Minibinder design against a Mariprofundus DUF4442 protein

The target is a DUF4442 domain-containing protein from Mariprofundus sp. NF. The site is a largely helical surface, against which a 69-residue minibinder lays four strands.

Target sequence: MPLKITDLPFNRFIGIDKRGENVGLTKHDRLLNHVGSLHAAALYGLAEAATGDWIIEHLMAHYPDALALAREGNIKYKRPAAEDCHAVVDVDQMAVEKCLSMLQRRGQGTLMISVQILSGDTLIATAAFKWWFSLK

Starting binder: DDSSSSSDLKDAKVTSVYVGKFRDRKGNPWYLVTVKLETSKGKEKVVFIVIKEDPSGKLKIKSITLPLN

Predicted complex (target, then binder):
Amino acid sequence: MPLKITDLPFNRFIGIDKRGENVGLTKHDRLLNHVGSLHAAALYGLAEAATGDWIIEHLMAHYPDALALAREGNIKYKRPAAEDCHAVVDVDQMAVEKCLSMLQRRGQGTLMISVQILSGDTLIATAAFKWWFSLK
Amino acid sequence: DDSSSSSDLKDAKVTSVYVGKFRDRKGNPWYLVTVKLETSKGKEKVVFIVIKEDPSGKLKIKSITLPLN
């Protein structure tokens, strides 16, 4: 059964959705911080989900028995998120080549995936997640 | 590129191709091409091909990878 990032229980709970090619998060009262903006943890969840979506679409979809786990995540918050957000993923070509080479040689690899969180055209946060992917 | 597992691929049939398009930091396109194969023994294999497009539009294969099962 194909895995969808929007079907994971936590992601469904906070309201992660797909907006065309991008993963998004709608502002809801349950996700607000003390000043009425989206909570930092919700933005972290959006960033993690977006990088996980890349792993699902480009790696896991082709290996149904594979395991993928986020090992590290970091986020830098630039501006309050007063409205809905979406994520734009960026992955380095050479990092992908290295990950695929490790998969060929050892059956596992790691991949750092970067993401920008935007509200409209406004940059809200930048993040990066290190994913571990294993064919076993 | 040749891989240590390439002997099973001699008579393999392509069953699907998926193409992901991306850009590098300079804005030049690159592609992750995922090819699903069925071997003569009925096993499915996945081959990843990384392709880069230079500014003139010429495509170059950067790597071909056949990960372990």
């Amino acid at each position: 059964m194909p895995l969808k990032i929007t079907d994971l229980p936590f992601n469904r709970f906070i309201g992660i959705d797909k907006r065309g090619e991008n993963v998004g998060l709608t502002k809801h009262d349950r996700l607000l911080n003390h000043v009425g903006s989206l909570h930092a943890a919700a933005l972290y969840g959006l960033a993690e989900a977006a990088t996980g979506d890349w792993i699902i679409e480009h790696l896991m979809a082709h290996y149904p028995d594979a395991l993928a786990l986020a090992r590290e995540g970091n986020i830098k918050y630039k501006r309050p998120a007063a409205e809905d957000c979406h994520a734009v993923v960026d992955v380095d070509q050479m990092a992908v080549e290295k990950c695929l080479s490790m998969l060929q040689r050892r059956g596992q690899g790691t991949l750092m995936i970067s993401v920008q969180i935007l509200s409209g055209d406004t940059l809200i946060a930048t993040a990066a997640f290190k994913w571990w992917f294993s064919l076993k | 590129d040749d891989s240590s597992s390439s002997s099973d691929l001699k008579d393999a049939k392509v069953t699907s191709v998926y193409v992901g398009k991306f850009r590098d930091r300079k804005g030049n396109p690159w592609y992750l091409v995922t090819v699903k194969l069925e071997t003569s023994k009925g096993k499915e294999k996945v081959v990843f091909i990384v392709i880069k497009e230079d500014p003139s539009g010429k495509l170059k294969i950067k790597s071909i990878t056949l990960p372990l099962n």

On one side of the site, target E57, H58, H62 and Y63 offer polar and aromatic groups. On the other, a target helix presents nonpolar V96 and L100 among polar Q93, E97 and Q104. All structures and binding outcomes here are computed, not measured. Each round mutates the baseline, the best binder so far.

In round 1, V46→W in strand 3 is predicted to impair binding severely. The valine rests against target H62 and Y63, whereas the mutant cannot be placed reliably on the target. Tryptophan may be too large for that space.

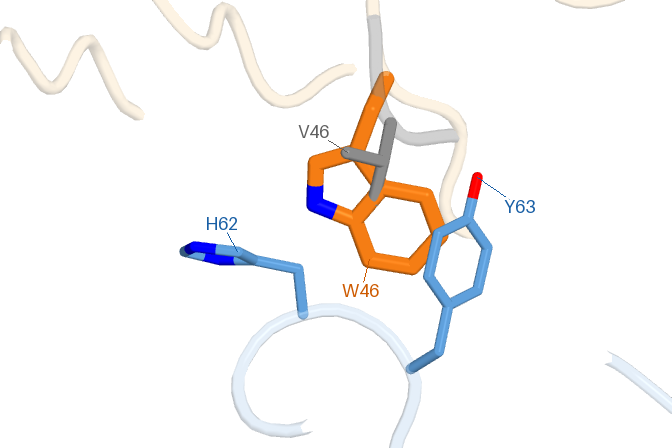
V46→W overlaid on the earlier pose, with the old side chain gray, the new one orange, and target H62 and Y63 blue. The close-ups each come from a single predicted structure, whose polar contacts are dashed; some don't hold up in repeat predictions, and the text doesn't count them.

Round 2 pairs V46→W with the loop mutation L68→M, and predicted binding is greatly reduced. Binder L68 only grazes the target around L103 to G107. Again no dependable complex emerges, so methionine does not rescue the tryptophan.

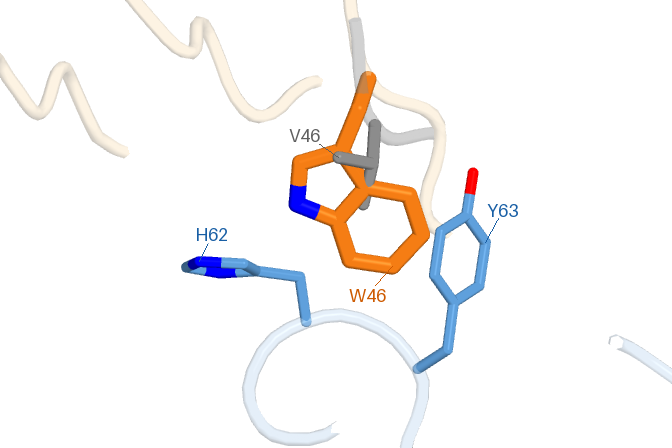
V46→W overlaid on the earlier pose, beside target H62 and Y63.

Y18→A and L68→I, in round 3, sharply reduce predicted binding. Binder Y18, in strand 1, hydrogen-bonds to target E57 and lies against H58 and H62. Alanine has neither the ring nor the hydroxyl, which seems a likelier cause than the change at peripheral position 68, but the pose is uncertain and neither mutation is tested alone.

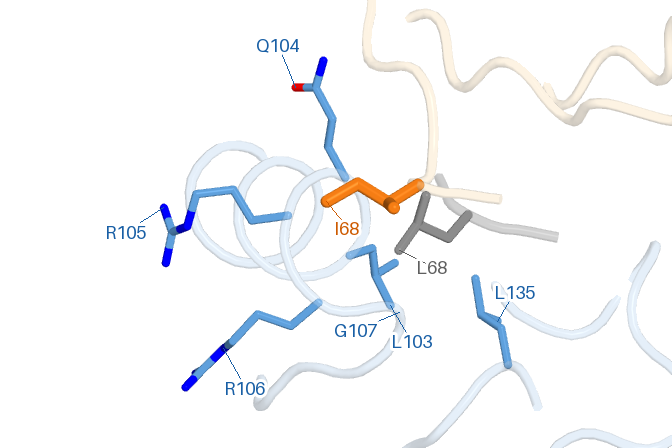
L68→I near target L103 to G107 and L135.

With T34→I in strand 2 and K62→N in strand 4, round 4 reduces predicted binding. Isoleucine touches target H62 as threonine did, and asparagine hydrogen-bonds to target E97, which lysine scarcely reached. Binder Y18 shifts its hydrogen bond from target E57 to H58, and binder W30 leaves target V91. These mixed changes offer no clear explanation.

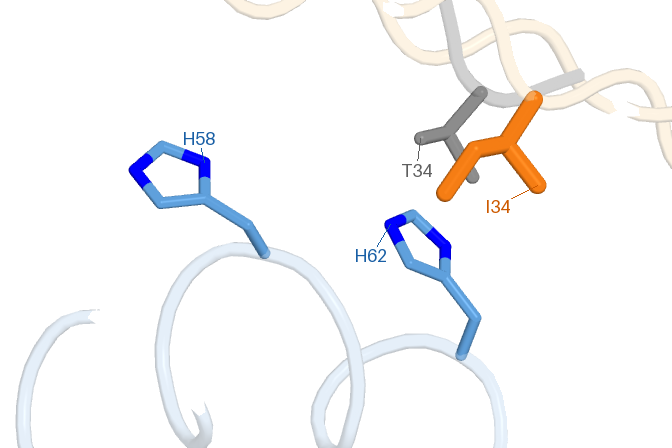
T34→I beside target H58 and H62.

Round 5 tries Y18→W and L32→K, which are predicted to impair binding greatly. Binder L32, in strand 2, lies against target V96, so lysine may put a charge in a nonpolar patch. Tryptophan also lacks the hydroxyl that tyrosine offers target E57. Without a credible pose, both explanations remain tentative.

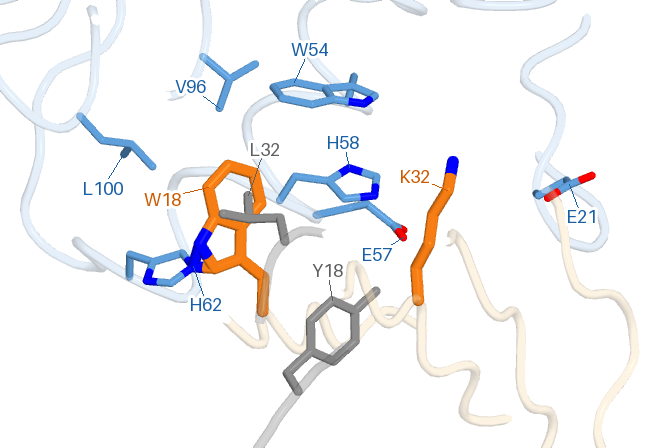
Y18→W and L32→K among target W54, E57, H58, H62, V96 and L100.

In round 6, T65→I alone is predicted to improve binding. On strand 4, threonine touched target L100 and Q104; isoleucine keeps both and also reaches E97 and S101. Binder L32 gains target L100 and the backbone of binder V46 bonds to target Q104, though some packing elsewhere is lost. A larger, nonpolar side chain that keeps threonine's branching probably covers this helix better. This becomes the baseline.

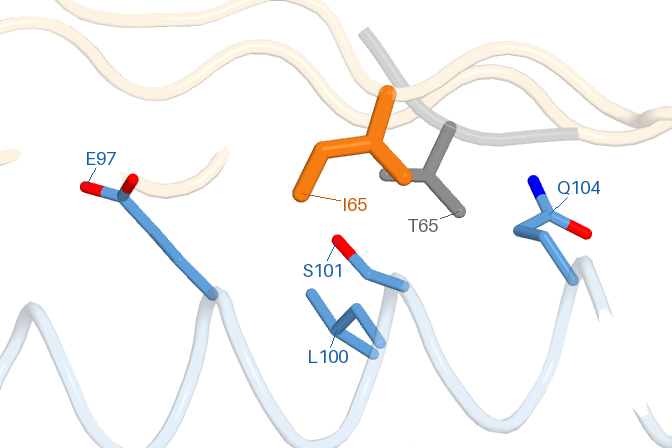
T65→I against target E97, L100, S101 and Q104.

Predicted binding is reduced by G20→N in round 7. This strand 1 glycine hardly meets target H58, and asparagine only brushes target E57, H58 and H62, while binder Y18 loses its hydrogen bond to E57. The added side chain appears to disturb a neighbor without making a firm contact itself.

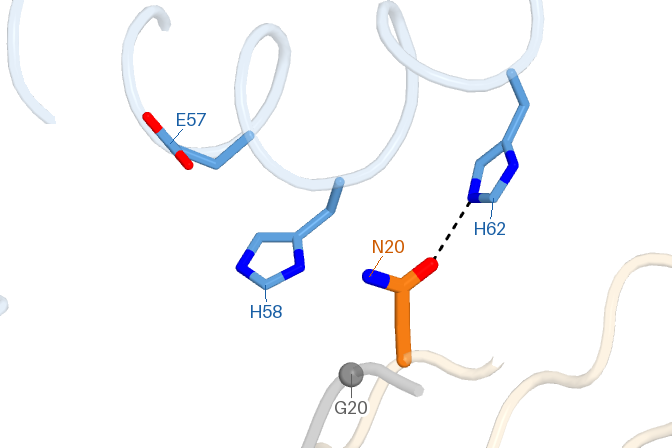
G20→N near target E57, H58 and H62.

Round 8 combines K36→R in strand 2 with L66→F in a loop, and predicted binding falls steeply. Arginine preserves lysine's packing and hydrogen bond to the backbone of target H62, and position 66 still only skims target Q104. Binder R25 gains target D90, and binder Y18 loses its bond to target E57. The contacts do not explain so large a drop.

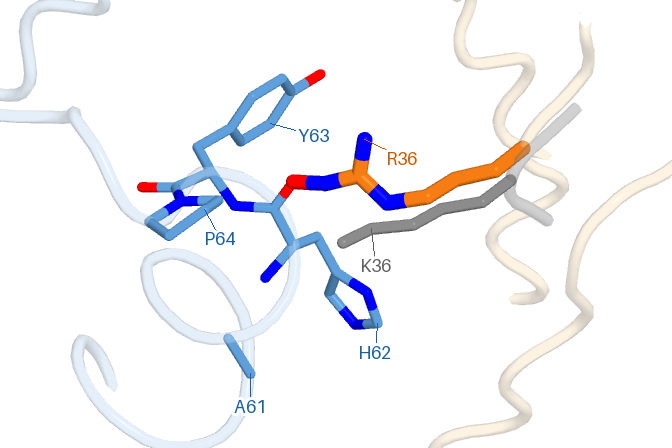
K36→R beside target A61, H62, Y63 and P64.

Y18→R with I65→F, in round 9, is predicted to impair binding. Arginine forms a salt bridge with target E57 and touches A61, but gives up tyrosine's packing against H62. Phenylalanine keeps target E97, L100 and S101 but loses Q104. Either loss could matter, and the new charge pair does not make up the difference.

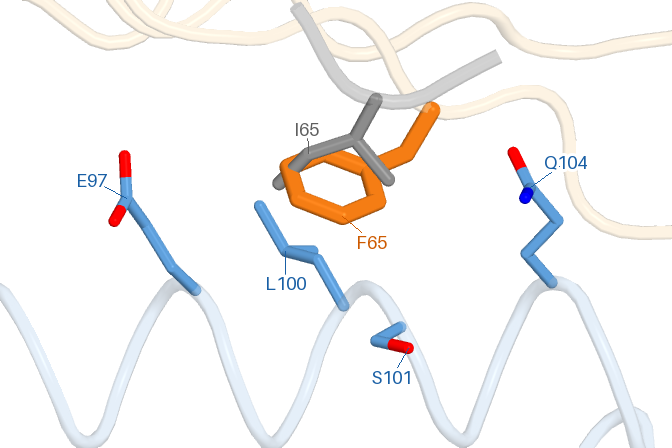
I65→F against target E97, L100, S101 and Q104.

Round 10 introduces S16→D and V50→L, and predicted binding is greatly improved. Loop position 16 has no stable target contact before or after. In strand 3, valine touched target Q93 and E97, whereas leucine touches V96 and E97. Binder F22 gains target V91 and V96, and the backbone of binder K21 bonds to target H58. Leucine's longer reach to a nonpolar partner is a plausible cause, although its effect is not isolated. Both mutations are carried forward.

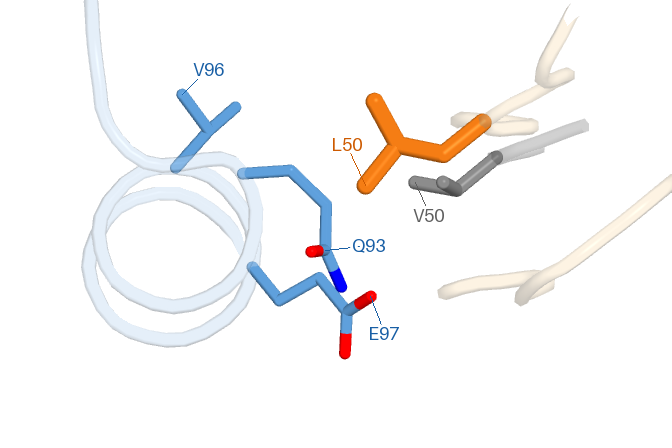
V50→L against target Q93, V96 and E97.

In round 11, L50→V and I65→V strongly reduce predicted binding. In the baseline these positions cover target V96, E97 and L100; the mutant has no reliable pose. Earlier designs tolerate valine at 50, but shortening both side chains may leave too little grip on the helix.

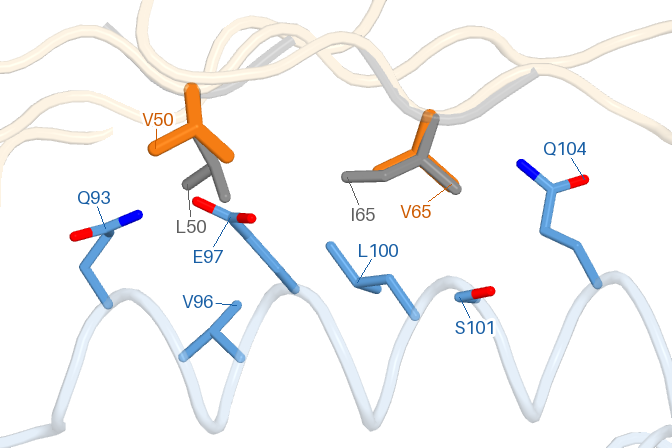
L50→V and I65→V along target Q93, V96, E97, L100, S101 and Q104.

W30→F and P67→I leave predicted binding essentially unchanged in round 12. Either ring at strand 2 position 30 meets target Q93. The loop proline only grazed target Q104, while isoleucine lies against Y63, L103 and Q104. Lost hydrogen bonds from binder K36 and V46 may offset that gain. Neither mutation is kept.

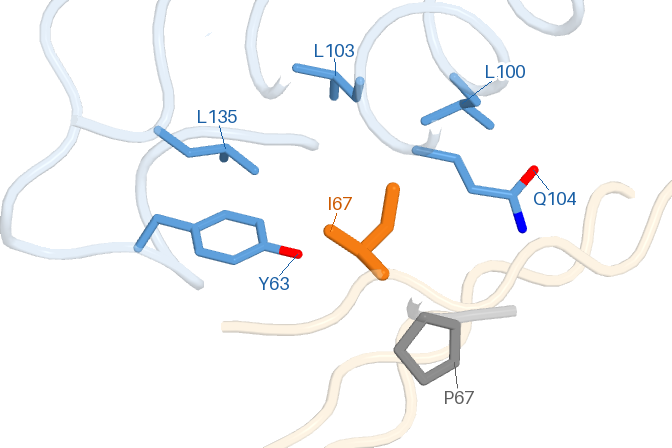
P67→I near target Y63, L103 and Q104, with the old binder overlaid on the new pose.

Round 13 makes R25→A and K36→P, which together are predicted to improve binding. Loop position 25 stays at the fringe, near target D90. Proline still touches target H62 but cannot donate lysine's hydrogen bond to its backbone, and binder E44 now bonds to that histidine. The new pairing or the removal of positive charges may help, but the mutations' effects cannot be separated. Both enter the baseline.

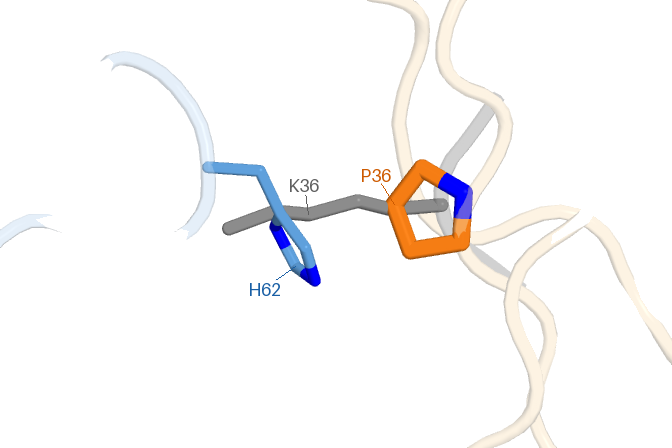
K36→P beside target H62.

A large reduction in predicted binding follows F22→M and I65→M in round 14. Binder F22, in strand 1, sits among target W54, H58, V91 and V96, and binder I65 covers target L100. Flexible methionines may fit these surfaces less well than a ring and a branched chain, though the mutant's placement is too uncertain to tell.

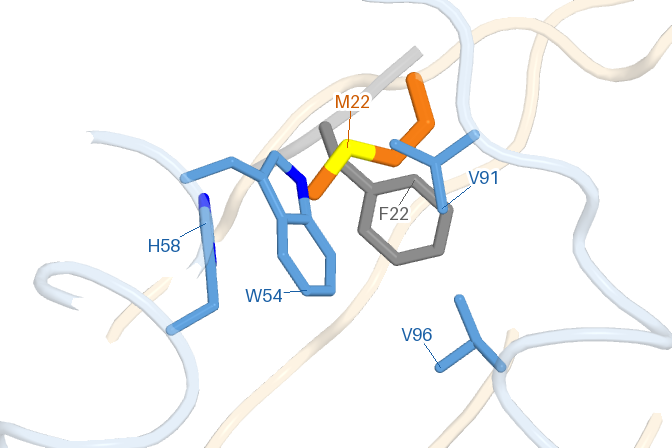
F22→M among target W54, H58, V91 and V96.

In round 15, E44→I and S63→T are predicted to impair binding. Threonine in strand 4 keeps serine's hydrogen bond and packing with target E97. Isoleucine in strand 3 cannot replace glutamate's bond to target H62, and binder P36 also loses that histidine, making position 44 the likelier cause.

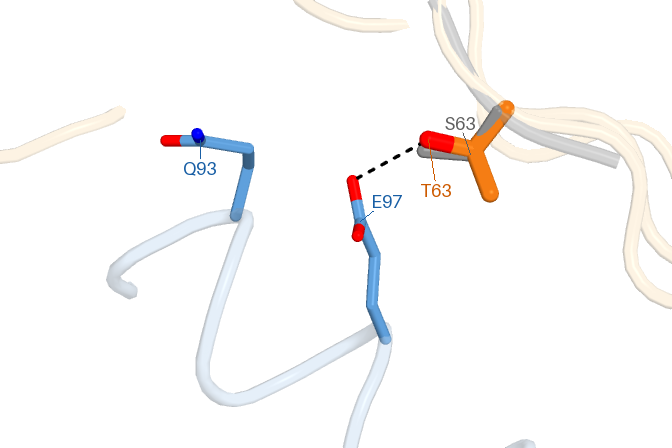
S63→T beside target Q93 and E97.

Round 16 changes strand 1 with F22→L and R23→W, and predicted binding is much reduced. Tryptophan keeps arginine's backbone pairing with target V91, extends it to Q93 and touches D90. Leucine retains target V91 and V96 and adds Q93, but loses W54 and H58, and binder K21 loses its bond to H58. Contact with those target rings seems to matter more than the gains.

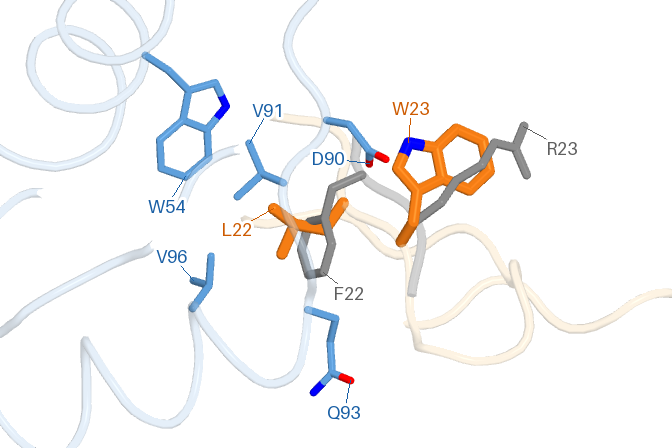
F22→L and R23→W near target W54, D90, V91, Q93 and V96, with the old binder overlaid on the new pose.

The best design comes from round 13. It carries S16→D, R25→A, K36→P, V50→L and T65→I, and has a confidently modelled interface and far better predicted binding than the start.

Final binder: DDSSSSSDLKDAKVTDVYVGKFRDAKGNPWYLVTVPLETSKGKEKVVFILIKEDPSGKLKIKSIILPLN

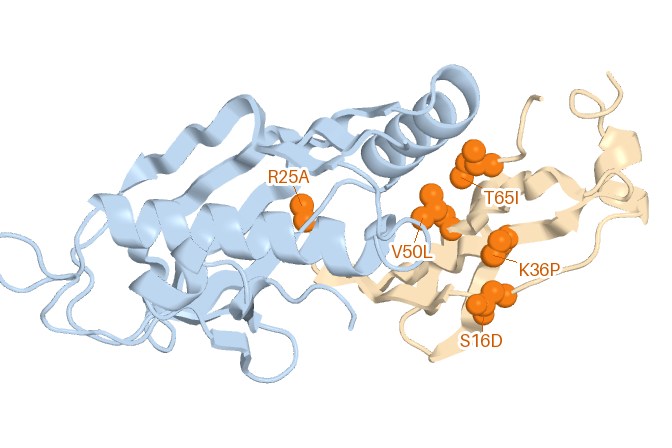
The final complex, with the target pale blue, the binder pale orange and the mutated side chains as orange spheres.

The predictions favor a sheet that covers target V96 and L100 with nonpolar side chains: binder L32, F48, L50 and I65. Binder F22 bridges the two sides of the site, and an aromatic ring appears to suit its place against target W54 and H58. Of the retained mutations, only T65→I shows its benefit in isolation.

Around this core, the favored design surrounds target H62 with binder Y18, T34, P36 and a hydrogen-bonding E44, and offers target E97 the hydroxyl of binder S63. Its backbone bonds to target H58, V91 and Q104. The predictions argue directly against tryptophan at binder position 46 and asparagine at 20. Paired mutations also suggest avoiding a charge at 32, shorter side chains at 50 and 65, and replacement of binder Y18, F22 or E44.